User: The target is a DUF4259 domain-containing protein: MDKWNTGPFDNEEAAELLDDIKEGAVPLKELLPTKGHRYLESDHGALVVAMAHLAGGNLPEGISDDQVAELQTPEAKDLLRQSLEAVLADGTVSGLYTEWQQEGEAKLHEWKAKSHIDLA

The starting nanobody, numbered sequentially along its chain: EVQLVESGGGLVQPGGSLRLSCAASGFRFKWYAMSWVRQAPGKGLEWVATIDWIGNEKDYVDSVKGRFTISRDNAKKSLYLQMNSLRAEDTAVYYCARLHDNTGEIEYRGQGTLVTVSS

Backbone model:
């Protein structure tokens, strides 16, 4: 997966998601993670991180709350909180974790710190 | 322009197998659940199978459970239907479709590919 920094939107998957949100061409409710998913591929993990930040109100320029309202419901936040925990947990459940770990512990730590968000 | 192009149909004997493919373009394929629907000669459309956007949840009409497998490759923008243990009643034109998630109605479908199961 192409990524250029450690932030929650600094990768190709998040960039495509944001572009499609701006155009209204994405079924956000259908992209929400489901319970019981044992392993998250790196592309899926990147989307979970991006959606969790959108759900938590971390909105990049050009994105409004109205455009991401389906991610900001209590049900959506509960699903995203659980999946975000898995993405950031370790490489046995997260391909994205493994990719960052292979770039070194300093980068892994930075990515985890920037990706964490409280979804009350 | 949304396009869905089915292929892989043909004539096969009962008990045989076929693999259908669908090439998608004109939309971000990886964001959408995708379905197969079919139309037997002289009949209406019948829903066959649906797969969610990442390939985890799969659902089938009862008559094909255990014999058909829906799958997708999001990198190739492709949808597949593996059909095993084919029966005469599986004879139909098979369509790759994107259904509206609120209504289940067909938003888009292709031209279809004919599957004929005959001795």
């Amino acid at each position: 997966m192409d990524k250029w920094n450690t932030g929650p939107f600094d990768n190709e998957e998040a960039a495509e998601l944001l572009d499609d949100i701006k155009e209204g061409a994405v079924p956000l409710k259908e992209l929400l993670p489901t319970k019981g998913h044992r392993y998250l591929e790196s592309d899926h993990g990147a989307l979970v991180v991006a959606m969790a930040h959108l759900a938590g109100g971390n909105l990049p320029e050009g994105i409004s709350d109205d455009q991401v309202a389906e991610l900001q419901t209590p049900e959506a936040k509960d699903l995203l909180r659980q999946s975000l925990e898995a993405v950031l947990a370790d490489g046995t459940v997260s391909g994205l974790y493994t990719e960052w770990q292979q770039e070194g512990e300093a980068k892994l730590h930075e990515w985890k710190a920037k990706s964490h968000i409280d979804l009350a | 322009e949304v396009q869905l192009v089915e292929s892989g149909g043909g004539l096969v004997q009962p008990g045989g197998s076929l693999r259908l493919s669908c090439a998608a373009s004109g939309f971000r394929f990886k964001w959408y659940a995708m379905s197969w629907v079919r139309q037997a000669p002289g009949k209406g459309l019948e829903w066959v199978a649906t797969i969610d956007w990442i390939g985890n949840e799969k659902d089938y009409v009862d008559s094909v459970k255990g014999r058909f497998t829906i799958s997708r490759d999001n990198a190739k923008k492709s949808l597949y239907l593996q059909m095993n243990s084919l029966r005469a009643e599986d004879t139909a034109v098979y369509y790759c479709a994107r259904l509206h998630d609120n209504t289940g109605e067909i938003e888009y479908r292709g031209q279809g590919t004919l599957v004929t199961v005959s001795s």

Reply: All structures and binding effects here are computational predictions, not experimental measurements.

User: Could R28A boost the binder's grip on the target?

Reply: Yes, it is predicted to boost binding. In CDR1, Arg28 forms salt bridges with the target's Glu16 and Asp20. Ala28 only touches Asp20, while the binder's Lys30 now rests against Glu16. A small side chain may leave its neighbors room to settle. This variant becomes the incumbent.

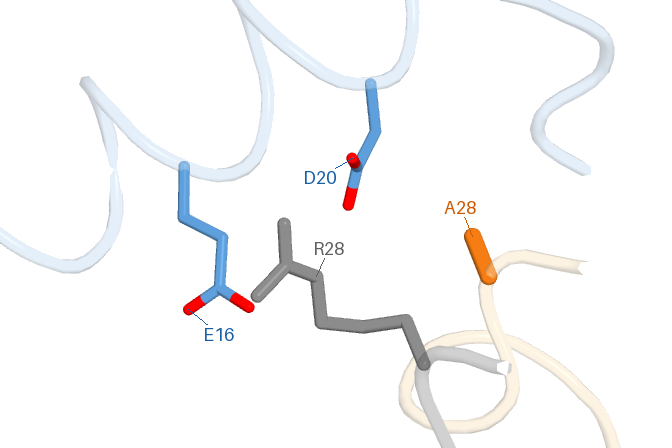
R28A beside Glu16 and Asp20, with the old side chain gray, the new one orange and target residues blue. These views use one predicted model apiece and draw its polar contacts as dashes; only those that persist from model to model count as bonds in the text.

User: If I54S and D101N go in, is the complex more or less stable?

Reply: More stable, by prediction, so both carry forward. In CDR2, Ser54 gives up isoleucine's contact with target His44. In CDR3, Asn101 still lies against target Glu30, without aspartate's negative charge. Relief of that repulsion is a plausible cause, though neither mutation is tested alone.

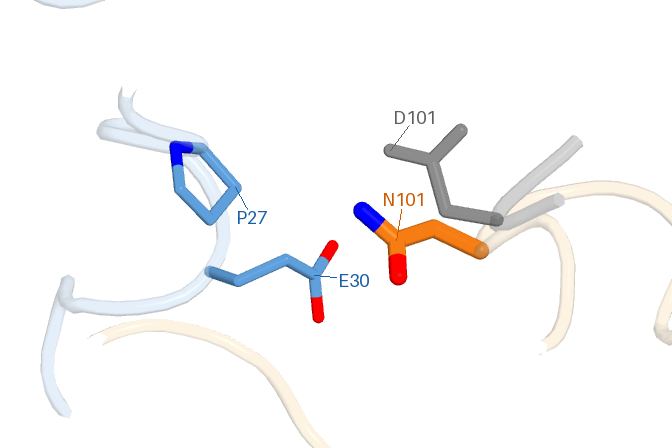
D101N beside target Pro27 and Glu30.

User: Is W31L predicted to improve on the incumbent?

Reply: No, it is a large step backward. Trp31 in CDR1 contacts the target's Glu16, Leu17, Asp20, Val26, Pro27, Leu31 and Leu47, and hydrogen-bonds to Asp20. With leucine, no reliable binding arrangement emerges, probably because it cannot span this largely hydrophobic patch.

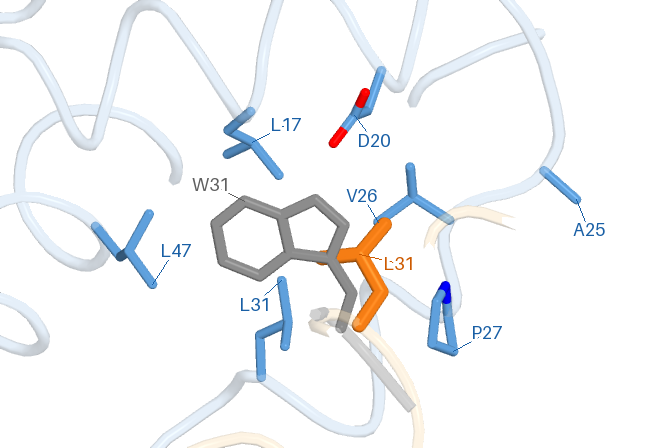
W31L overlaid on the incumbent's pose, with target Leu17, Asp20, Val26 and Leu31.

User: Does A28K raise, lower or preserve binding?

Reply: It sharply lowers predicted binding. Lys28 keeps alanine's contact with target Asp20, reaches Ala25, and forms salt bridges with Asp20 and Glu23. The binder's Asn56 also gains a hydrogen bond to target His44. These added contacts do not explain the loss, but alanine has now outperformed both long, positive side chains here.

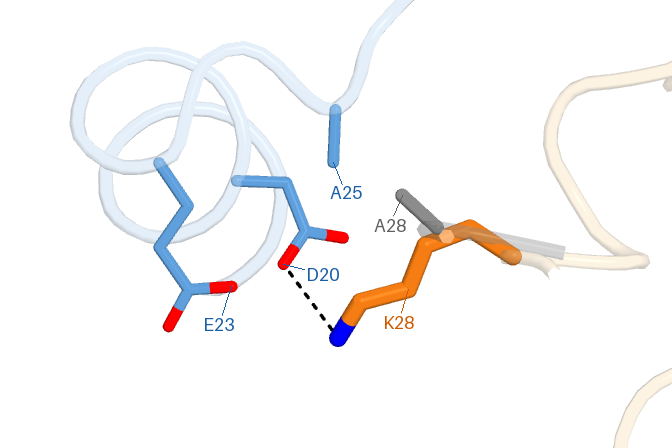
A28K beside target Asp20, Glu23 and Ala25.

User: Does Y32H reduce affinity for the target?

Reply: Yes, it reduces predicted affinity. Tyr32 in CDR1 rests on target Pro27 and hydrogen-bonds to the backbone of Ala25, both in a loop. Histidine keeps the proline contact but loses the bond, presumably for lack of reach.

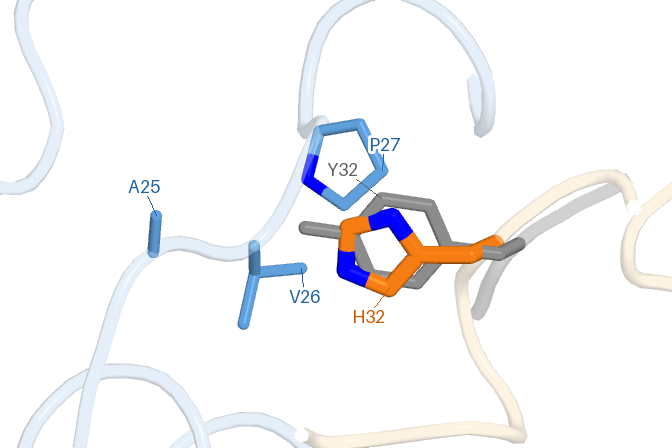
Y32H beside target Ala25, Val26 and Pro27.

User: Could W31F strengthen binding?

Reply: No, it is expected to weaken binding greatly, and the binder has no convincing placement. Phenylalanine is aromatic, but it offers less surface to the hydrophobic patch and has no ring NH to donate to target Asp20. Either shortfall could matter.

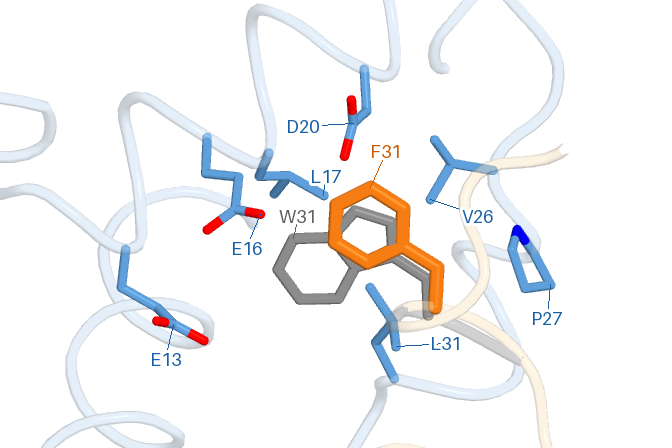
W31F overlaid on the incumbent's pose, with target Leu17, Asp20, Val26 and Leu31.

User: With W31K and N101F, is the complex more or less stable?

Reply: Far less stable in the prediction, with no dependable pose. Lysine brings a charge to the hydrophobic patch that tryptophan covers, while phenylalanine replaces a polar contact with target Glu30. Losing Trp31 could suffice, given the earlier steps, so the effect of Phe101 is unknown.

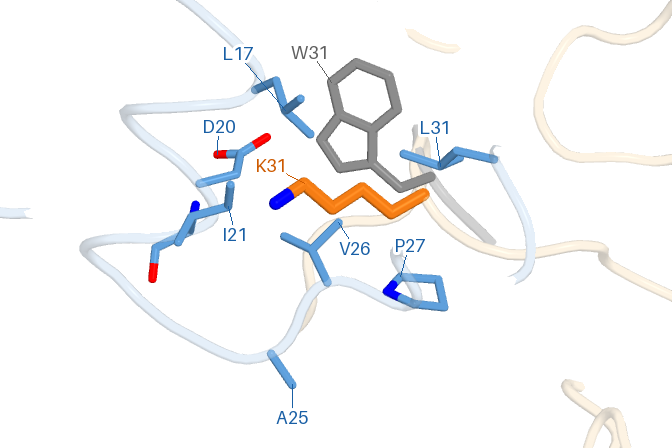
W31K overlaid on the incumbent's pose, with target Leu17, Asp20, Ile21 and Val26.

User: Is Y32S a predicted improvement on the incumbent?

Reply: No, it is a major setback, leaving the binding geometry uncertain. Serine retains a hydroxyl, but it is probably too short to reach the backbone of target Ala25, and it has no ring to lay against Pro27.

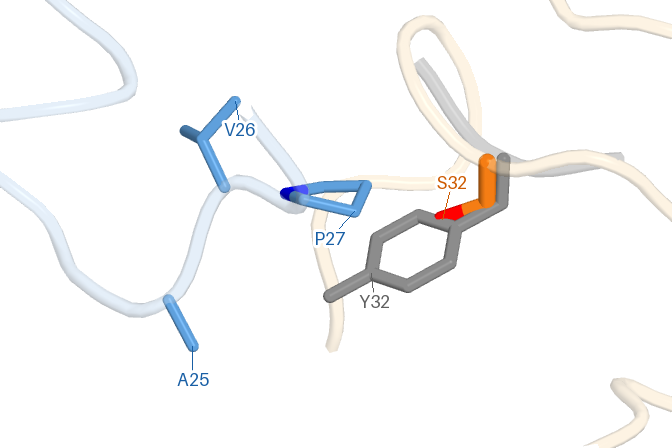
Y32S beside target Ala25, Val26 and Pro27.

User: Indicate whether N56L with N101Q raises, lowers or preserves binding.

Reply: The pair roughly preserves predicted binding. Asn56 in CDR2 only grazes target Glu41, and leucine finds no lasting contact. Gln101 stays against target Glu30 and adds a hydrogen bond to Glu70. With no net gain, the incumbent keeps both asparagines.

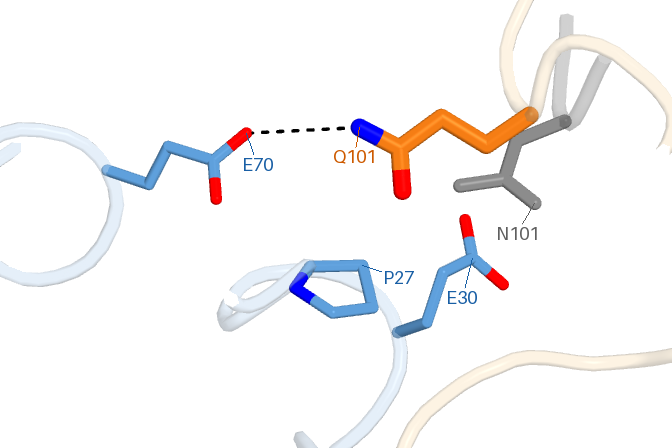
N101Q beside target Pro27, Glu30 and Glu70.

User: Do K30G and N56Q reduce affinity?

Reply: Yes, computed affinity falls steeply, and the binder cannot be placed reliably. Glycine removes the CDR1 lysine that pairs with the target's helical Glu13 and Glu16. That seems likelier to matter than lengthening the binder's peripheral Asn56, but this step does not separate the two.

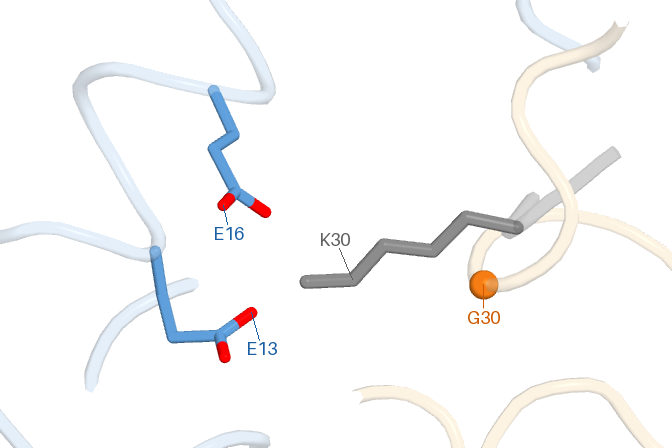
K30G beside target Glu13 and Glu16.

User: Could Y32R boost binding?

Reply: No, predicted binding is much weaker, with no trustworthy pose. Although target Glu30 is nearby, a flexible, charged arginine apparently cannot replace tyrosine's fit against Pro27 and its bond to the Ala25 backbone.

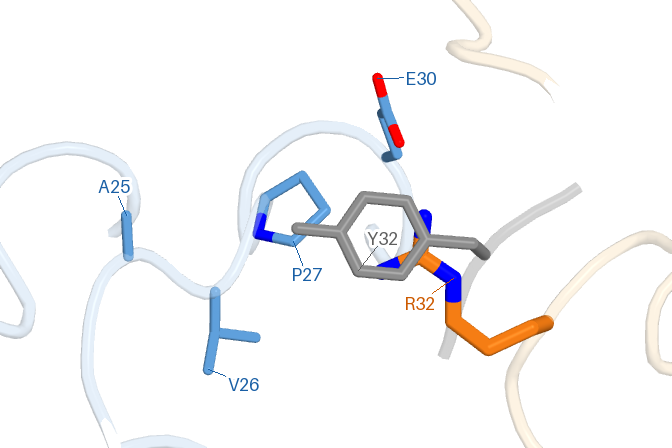
Y32R beside target Ala25, Val26, Pro27 and Glu30.

User: If A28K and W53Y go in together, is the complex more or less stable?

Reply: Less stable, as modelled. Lys28 again pairs with target Asp20 and Glu23. In CDR2, Trp53 lies against target Leu31, His44 and Leu47; tyrosine keeps both leucines and trades packing against His44 for a hydrogen bond. The loss is milder than with A28K alone, but that does not show how W53Y would fare by itself.

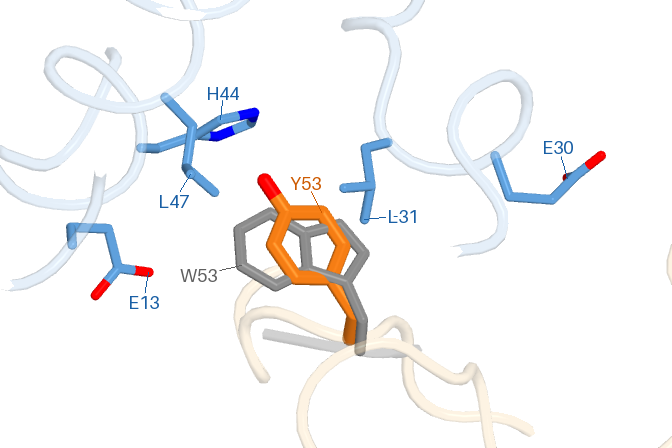
W53Y beside target Glu30, Leu31, His44 and Leu47.

User: Is W31I with W53I predicted to beat the incumbent?

Reply: No, it falls far behind, and no clear binding mode appears. Both tryptophans touch the target's Leu31 and Leu47. Compact, branched isoleucines are hydrophobic too, but probably cannot cover the same ground.

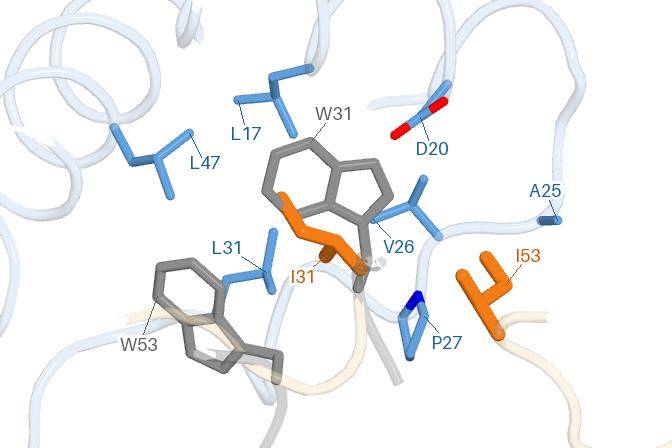
The W31I, W53I variant near target Leu17, Asp20, Leu31 and Leu47.

User: Does W31Y raise, lower or preserve binding?

Reply: It lowers predicted binding severely and leaves the pose unresolved. Tyrosine is aromatic and could in principle donate a hydrogen bond to target Asp20, so the patch seems to need the particular size and shape of tryptophan's double ring.

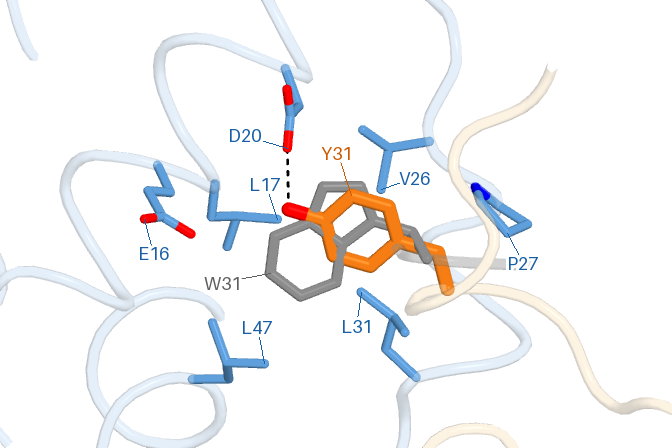
W31Y overlaid on the incumbent's pose, with target Leu17, Asp20, Leu31 and Leu47.

User: Does Y32L reduce affinity?

Reply: Yes, modelled affinity drops. Leucine still meets target Pro27 but loses the bond to Ala25, and the binder's Trp31 loses its own Pro27 contact. A new salt bridge from binder Arg98 to target Glu30 does not make up the difference. As with histidine, keeping some packing on the proline may limit the damage.

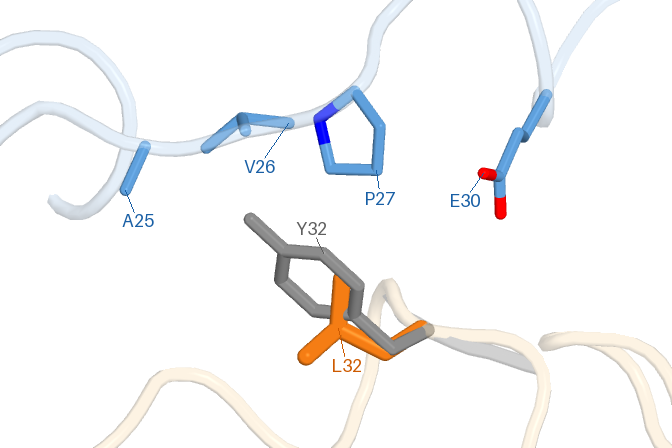
Y32L beside target Ala25, Val26, Pro27 and Glu30.

User: Could K30R with W53Y boost binding?

Reply: No, the pair is predicted to reduce it. Arg30 keeps lysine's salt bridges to target Glu13 and Glu16. Tyr53 holds target Leu31 and Leu47 but loses His44. The smaller ring may be responsible, though a cost from arginine cannot be excluded.

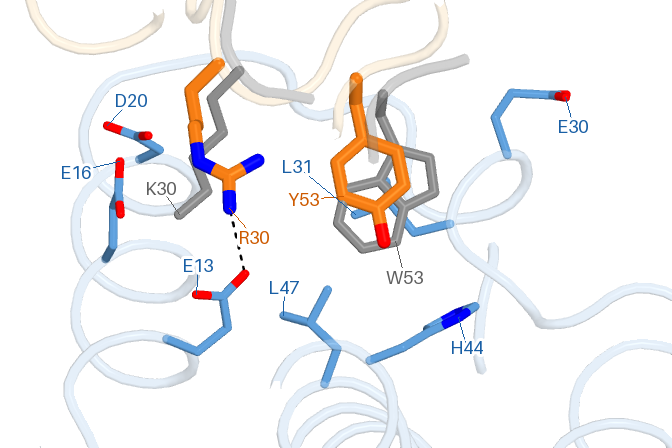
W53Y and K30R with target Glu13, Glu16, Leu31, His44 and Leu47.

User: With S54R, is the complex more or less stable?

Reply: It is predicted to be more stable, and this variant becomes the incumbent. Ser54 has no persistent partner, whereas Arg54 forms salt bridges with target Glu41 and Asp43 and leans on His44. The binder's Trp53 also regains a hydrogen bond to the backbone of target Glu30, present in the starting design. Arginine's length and charge appear to suit this acidic spot.

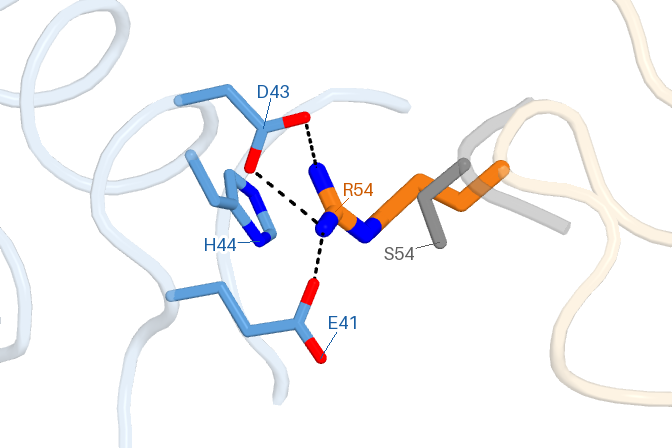
S54R beside target Glu41, Asp43 and His44.

User: Is W53L predicted to improve on this incumbent?

Reply: No, it is much worse, with no credible placement on the target. Leucine's side chain cannot hydrogen-bond to the backbone of target Glu30, and it is probably too small to bridge Leu31, His44 and Leu47 as tryptophan does.

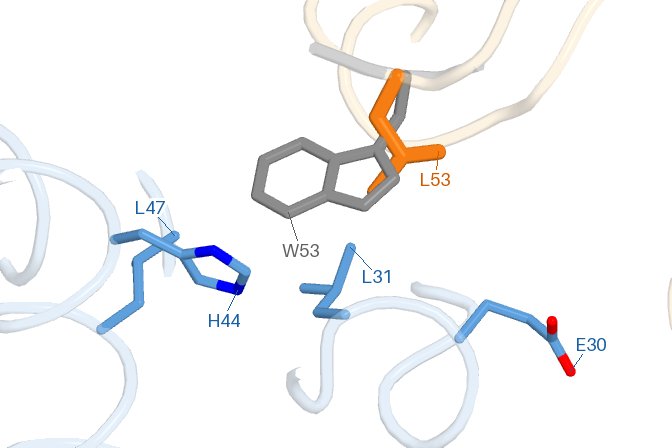
W53L overlaid on the incumbent's pose, with target Glu30, Leu31, His44 and Leu47.

User: Which design is best overall?

Reply: The one carrying R28A, I54R and D101N relative to the start. Its predicted binding is far better than the starting design's, and its modelled interface is moderately confident.

Its sequence is: EVQLVESGGGLVQPGGSLRLSCAASGFAFKWYAMSWVRQAPGKGLEWVATIDWRGNEKDYVDSVKGRFTISRDNAKKSLYLQMNSLRAEDTAVYYCARLHNNTGEIEYRGQGTLVTVSS

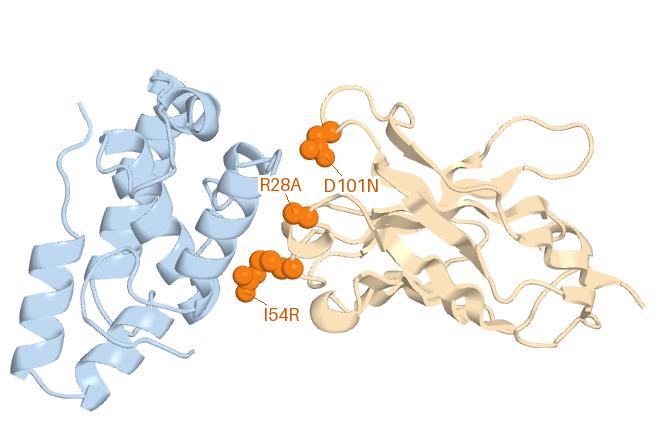
The final complex, with the target pale blue, the binder pale orange and side chains that differ from the start as orange spheres.

User: What does this target want from a binder?

Reply: The predictions favor an aromatic core: Trp31 and Trp53 over the hydrophobic surface around target Leu31 and Leu47, and Tyr32 against the target's Ala25 to Pro27 loop, each combining packing with a hydrogen bond. They favor positive charge at particular flanking sites, with Arg54 facing target Glu41 and Asp43 and, on less direct evidence, Lys30 facing target Glu13 and Glu16. Binder position 28 does best with a small alanine, and a neutral amide appears to suit position 101.

They disfavor replacing the core aromatics, even with other rings, and probably a negative charge beside target Glu30. They also disfavor lysine or arginine at binder position 28: even on this acidic surface, extra salt bridges do not guarantee stronger predicted binding.